# Mutating a minibinder against a Sel1 repeat protein

The target is a Sel1 repeat family protein from an Acidobacteriota bacterium.

Target sequence: MSSAGSQPTQLPDPEPGRTKKTLATPQQLWSSVQAGNTKAAVALADLYMRGDGVPVNCDQARVLLVVASKENNAEAIQRLQDLDQTGCPAP

Starting binder: MKKKFSKRQRRLIRYARREYPHVLGLDEDPEKEVVDVEEKDGILTIKVYDPEDEEYYTIPLAVPANLD

The predicted pose of the binder on its target:
Amino acid sequence: MSSAGSQPTQLPDPEPGRTKKTLATPQQLWSSVQAGNTKAAVALADLYMRGDGVPVNCDQARVLLVVASKENNAEAIQRLQDLDQTGCPAP
Amino acid sequence: MKKKFSKRQRRLIRYARREYPHVLGLDEDPEKEVVDVEEKDGILTIKVYDPEDEEYYTIPLAVPANLD
Repeated sequence: MSSAGSQPTQLPDPEPGRTKKTLATPQQLWSSVQAGNTKAAVALADLYMRGDGVPVNCDQARVLLVVASKENNAEAIQRLQDLDQTGCPAP
Repeated sequence: MKKKFSKRQRRLIRYARREYPHVLGLDEDPEKEVVDVEEKDGILTIKVYDPEDEEYYTIPLAVPANLD
């Protein structure tokens, strides 16, 4: 199939040392939320507020923060207050 | 064994499957079965049973302002 010589260049990972434990796709975050992970709910809410990998949906972001707040997640409580004061950053 | 949903609940399930196709239990896979739909405090909660995992999944969604 291939001749001797060049091979396709592999794309480098942009952040090989530190990215794997924190950045997740919206689908992975939803799976974690569905398993009861309130930190995932906050992360997913951030994605919905920014439109990162999902269409912007501030109503959905608020719901995720409310659910996490009811589980006493302090970050979710703070993020919900910020949302109420500043509004959603998307237009 | 099928739960009967109200007309509004069926519209909410249809909305959720249309708008959140990437969420586990709301994709086009008919093997996952919606077993409950609840609206409370502006939160639409959809409960899905996955017979392969023998587990229930709960999906908290925003209630849509307008249903089609």

All structures and effects here are computed predictions, not experimental measurements.

## 1. D41E

Binder loop residue D41 has no steady target contact. Does D41E impair binding? No, predicted binding is left intact, and the parent sequence stays. The longer E41 forms a salt bridge with target K70, but an exposed charge pair probably gains little over contact with water.

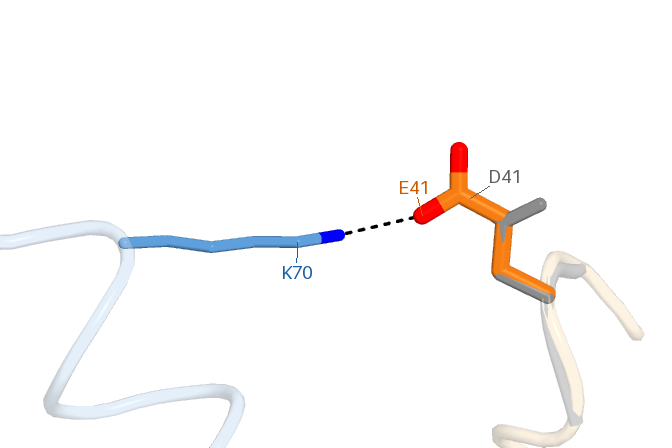
D41E beside target K70, with the old side chain gray, the new one orange and target residues blue. Each close-up shows one of several predicted models, with close polar atoms joined by dashes; the text follows the consensus of the predictions, so the two can differ.

## 2. P60D

P60, on the binder's third strand, rests against target W30 and V67, and its backbone hydrogen-bonds to target Q60. Does P60D make a better binder? No, it is predicted to be no different, and is dropped. D60 loses target W30 but retains V67 and the backbone bond, which may matter more than the proline ring.

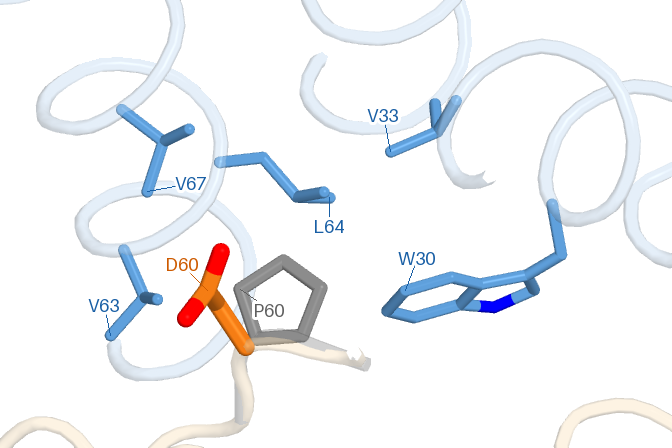
P60D with target W30, V33, V63, L64 and V67.

## 3. V23I+L61A+A62S

The binder's loop residue V23 and strand residue L61 both touch target W30. Neighboring A62 meets target D59 and bonds through its backbone to target Q60. Is V23I+L61A+A62S positive, negative or null for affinity? Negative, most likely, so the parent sequence stands.

I23 and S62 preserve their contacts, and I23 takes over binder L24's backbone bond to target Q34. However, A61 no longer reaches target W30, and binder Y20 stops packing against target W30 and Q60. Uncovering the tryptophan is a plausible cause, though no mutation is isolated.

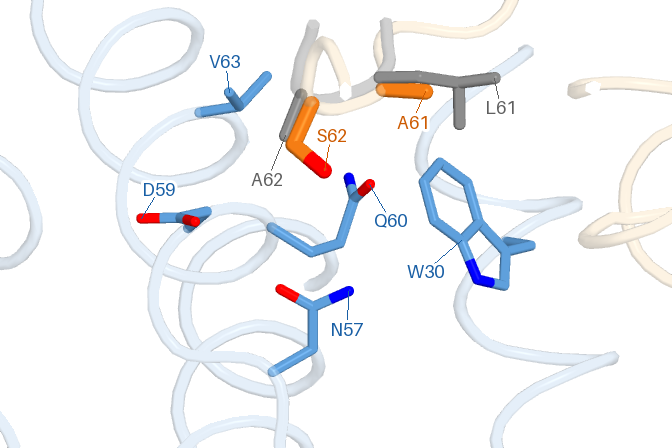
L61A and A62S with target W30, N57, D59, Q60 and V63.

## 4. V23N

Binder V23 lies against target W30. Does the V23N variant show enhanced affinity? No, its predicted affinity is comparable, and valine stays. Polar N23 finds no steady partner, binder Y20 loses its bond to target N57 and its packing on Q60, and binder L24 releases target Q34. These contacts seem individually expendable.

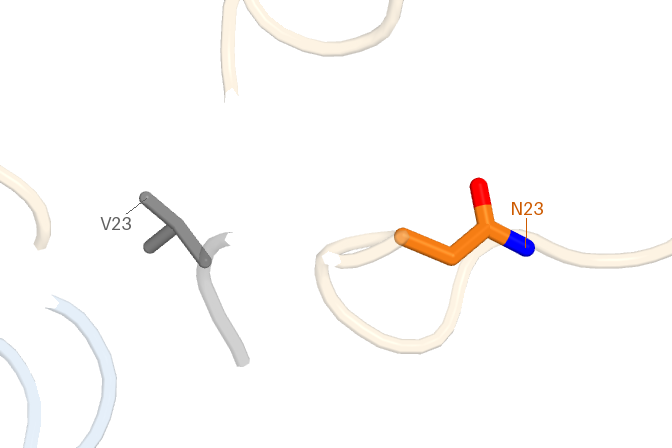
V23N, with the old binder overlaid on the new pose and no target residue near enough to draw.

## 5. H22R+L61A

Binder loop residue H22 hydrogen-bonds to target Y48, while L61 covers target W30. Does H22R+L61A impair binding? Yes, in the prediction it does, and the pair is discarded. R22 gives up the bond and only grazes target Q27. As in design 3, binder positions 20 and 61 both lose target W30, which casts suspicion on the shared L61A without clearing H22R.

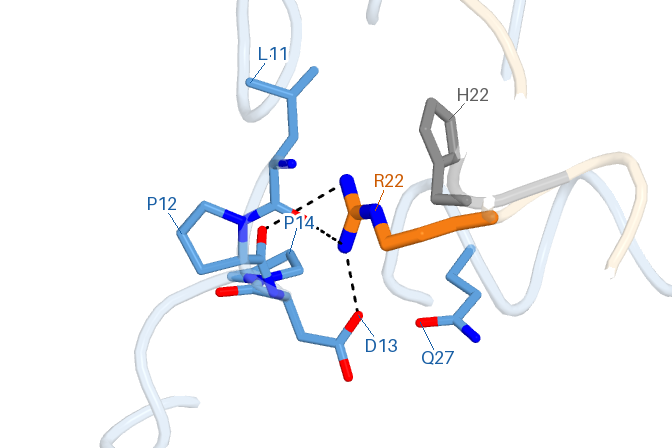
H22R with target L11, P12, D13, P14 and Q27, the old binder overlaid on the new pose.

## 6. V23Q+Y57W+A62I

Binder V23 touches target W30, third-strand Y57 brushes target Q34, and A62 sits against target D59 and Q60. Does V23Q+Y57W+A62I make a better binder? No, a far worse one by prediction, and it is set aside. The complex cannot be modelled with confidence, so contacts offer no explanation. All three side chains grow, and crowding is one possibility.

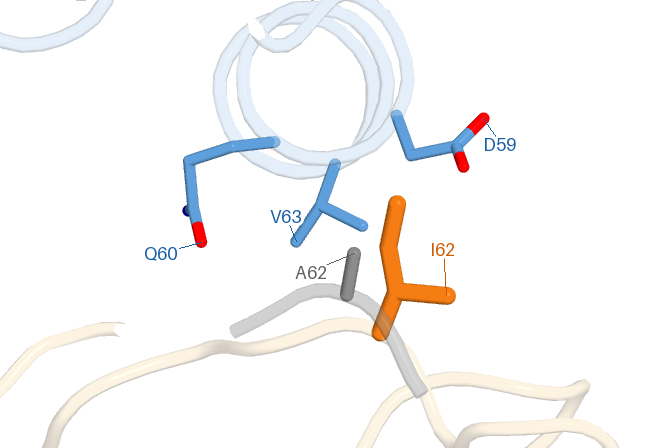
A62I with target D59, Q60 and V63.

## 7. Y20F+L24P

In the binder's loop, Y20 packs against target W30 and Q60 and hydrogen-bonds to N57 and Q60. Binder L24 offers only a backbone bond to target Q34. How does Y20F+L24P rate for affinity? Positive, most likely, and it becomes the parent sequence.

F20, lacking the hydroxyl, trades those hydrogen bonds and target W30 for packing against target Y48, while still touching Q60. P24 keeps the backbone bond and settles against target W30 and S31. Proline may also stiffen the loop, but this design cannot divide the credit.

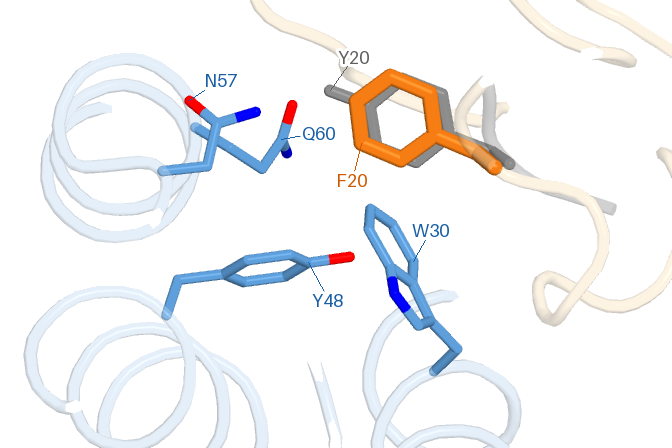
Y20F with target W30, Y48, N57 and Q60.

## 8. F20H+P60H+L61F

Binder F20 touches target Y48 and Q60, P60 touches target W30 and V67, and L61 touches target W30. Does F20H+P60H+L61F enhance affinity over the parent sequence? No, predicted affinity is diminished, and none is kept.

H20 adds a hydrogen bond to target Y48, and F61 reaches both target W30 and Q60. H60 loses target W30, but so did the harmless D60. The contacts do not explain the decline, though burying polar histidines could carry a cost.

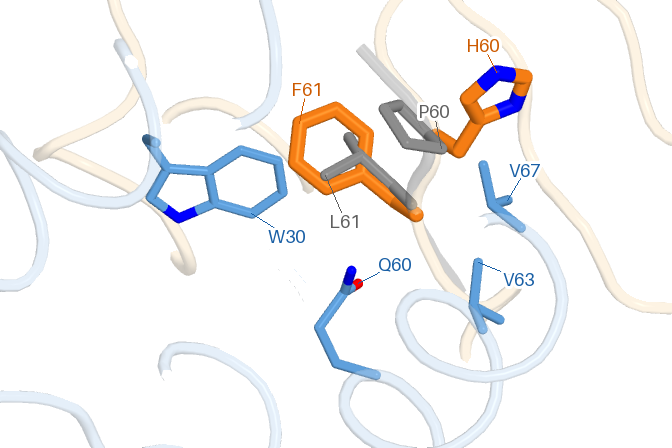
P60H and L61F with target W30, Q60, V63 and V67.

## 9. H22E+I59V

Binder H22 now bonds to target Y48 and touches V54, while third-strand I59 leans on target W30. Does H22E+I59V impair binding? No, modelled binding holds level, and the parent sequence is unchanged. E22 preserves both contacts and adds target P26, and V59 still reaches target W30. Glutamate can accept a tyrosine's hydrogen bond, so each replacement apparently does the old job.

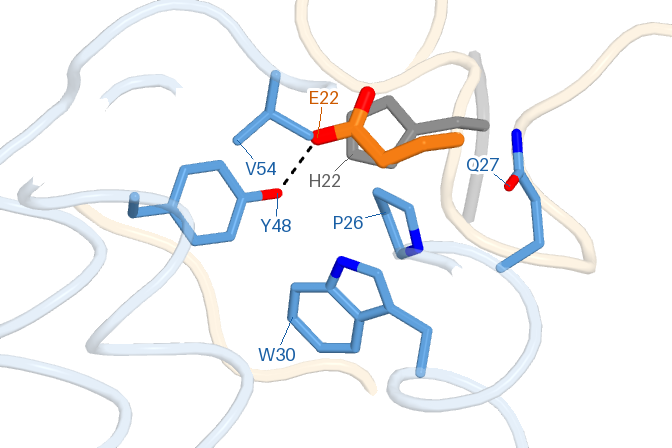
H22E with target P26, Q27, W30, Y48 and V54.

## 10. Y57F+P60V

Binder Y57 now lies against target Q34, and P60 against target W30 and V67. Does Y57F+P60V make a better binder? No, the prediction is much the same, so neither is adopted. F57 holds its contact without a hydroxyl, suggesting that the ring suffices. V60 shifts its packing to target V63 and keeps the backbone bond to target Q60.

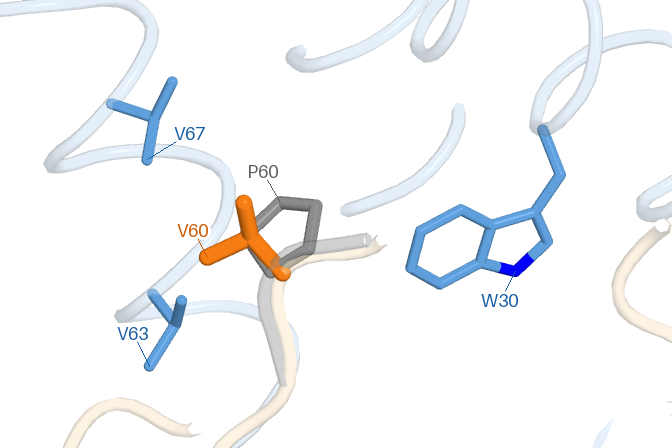
P60V with target W30, V63 and V67.

## 11. H22E+V48L

Binder H22 engages target Y48 and V54, whereas the binder's own V48, on its second strand, has no steady target contact. Is H22E+V48L positive, negative or null for affinity? Positive, most likely, and both mutations carry forward.

E22 keeps histidine's contacts, and L48 stays off the interface. Binder T58 gains a backbone-to-backbone hydrogen bond with target Q34. Since H22E brought no gain alongside I59V, L48 may help by adjusting how the binder's strands pack, though it is never tested alone.

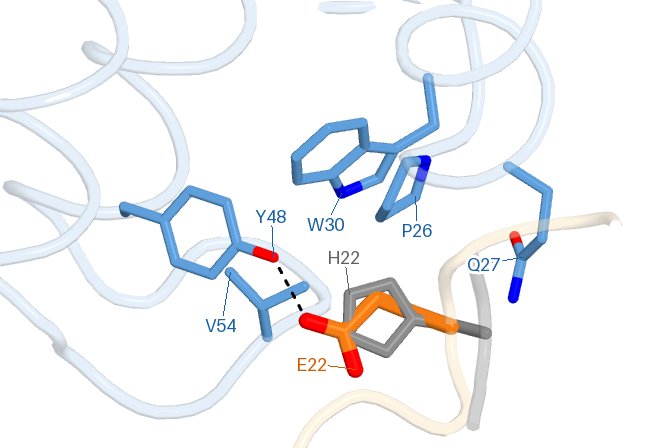
H22E with target P26, Q27, W30, Y48 and V54.

## 12. P24L

Binder P24 touches target Q27 and W30, with its backbone bonded to target Q34. Does P24L, which restores the starting residue, enhance affinity? No, computed affinity is diminished, so proline remains. L24 makes no steady target contact. This single mutation supports a role for proline in design 7's gain, probably by shaping the loop to fit the target's helix.

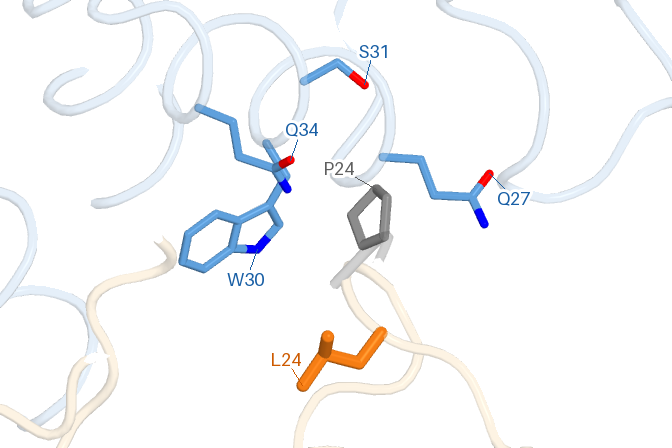
P24L with target Q27, W30, S31 and Q34.

## 13. E31G+V34I+I59V

The binder's loop residue E31 and first-strand V34 have no steady target contacts, while its I59 touches target W30 and Q34. Does E31G+V34I+I59V impair binding? No, it is predicted to improve binding, and becomes the parent sequence.

V59 has the same partners as isoleucine, and G31 and I34 remain off the interface, so contacts do not account for the gain. Glycine's freedom in a loop or isoleucine's preference for strands might help the binder's fold.

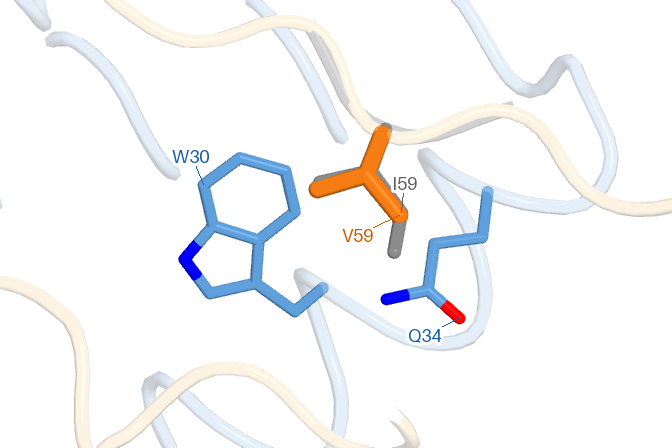
I59V with target W30 and Q34.

## 14. P30S

Binder loop residue P30 makes no steady contact with the target. Does P30S make a better binder? Yes, by prediction it does, and it is carried forward. S30 has no steady contact either, so the benefit is presumably indirect. Removing proline's backbone constraint may let this loop relax.

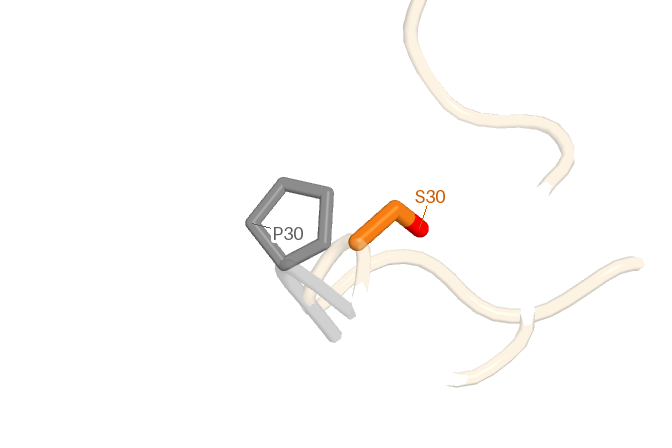
P30S, with no target residue close enough to be shown.

## 15. E22D+P60I

Binder E22 bonds to target Y48 and packs against it and V54. Binder P60 nestles among target W30, V33 and V67. How does E22D+P60I rate for affinity? Strongly negative, most likely, and the parent sequence is retained.

The shorter D22 touches only target P26. I60 keeps target V67 and the backbone bond to Q60, but exchanges W30 and V33 for V63. Binder I43, Y57 and T58 also lose contacts with target V63, A35 and Q34, respectively. Weakening the loop and strand together may explain the large drop, but neither mutation can be blamed alone.

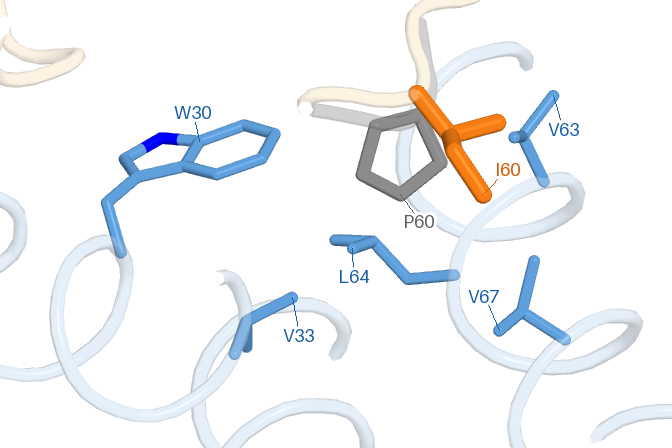
P60I with target W30, V33, V63, L64 and V67.

## 16. E22K+P24I+A62K

Binder E22 holds target Y48 and V54, P24 meets target W30 and Q34, and A62 meets target D59 and Q60. Does E22K+P24I+A62K enhance affinity? No, predicted affinity is comparable, and the parent sequence stays.

K22 moves to target P26 and Q27. I24 touches target Q27 and S31 and, unlike L24 in design 12, retains the bond to Q34. K62 adds target V63, and its positive charge may suit target D59. These gains perhaps offset the loss of the target Y48 bond and of target W30 packing by binder positions 24, 59 and 60.

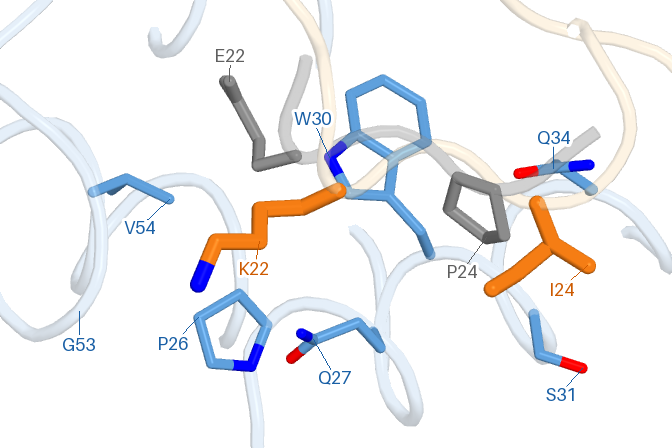
E22K and P24I with target P26, Q27, W30, S31, Q34, G53 and V54.

## What the target wants

Design 14 is the best overall, carrying Y20F+H22E+L24P+P30S+E31G+V34I+V48L+I59V. It has a confidently modelled interface and is predicted to bind far better than the start.

Final binder: MKKKFSKRQRRLIRYARREFPEVPGLDEDSGKEIVDVEEKDGILTIKLYDPEDEEYYTVPLAVPANLD

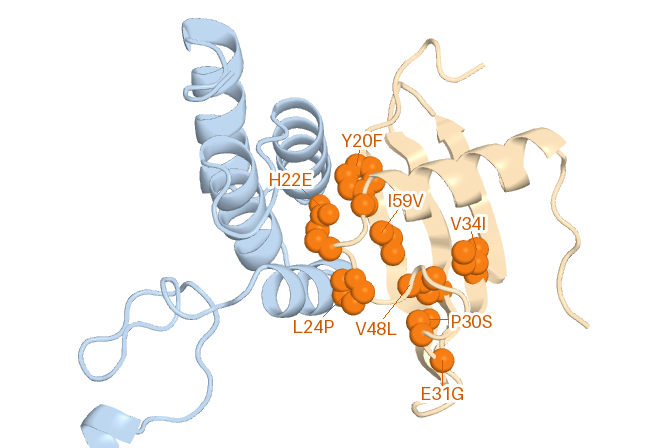
The final complex, with the target pale blue, the binder pale orange and side chains that differ from the start as orange spheres.

The predictions favor a nonpolar cover for target W30, supplied by binder V23, P24, V59, P60 and L61, with binder I43 against target V63. They also favor backbone hydrogen bonds from binder positions 24 and 58 to target Q34, and from 60 and 62 to target Q60.

In the binder's loop, the preferred combination is phenylalanine at 20, proline at 24, and glutamate or histidine at 22 to reach target Y48, although lysine at 22 with isoleucine at 24 is tolerated alongside A62K. On the strand, the predictions accept tyrosine or phenylalanine at 57, valine or isoleucine at 59, and proline, aspartate or valine at 60. Away from the interface, they favor serine at binder position 30 and, less certainly, G31, I34 and L48.

The predictions argue against returning to leucine at binder position 24. With less certainty, since these mutations come only in combinations, they discourage alanine at 61, histidine or isoleucine at 60, arginine or aspartate at 22, and enlarging 23, 57 and 62 together.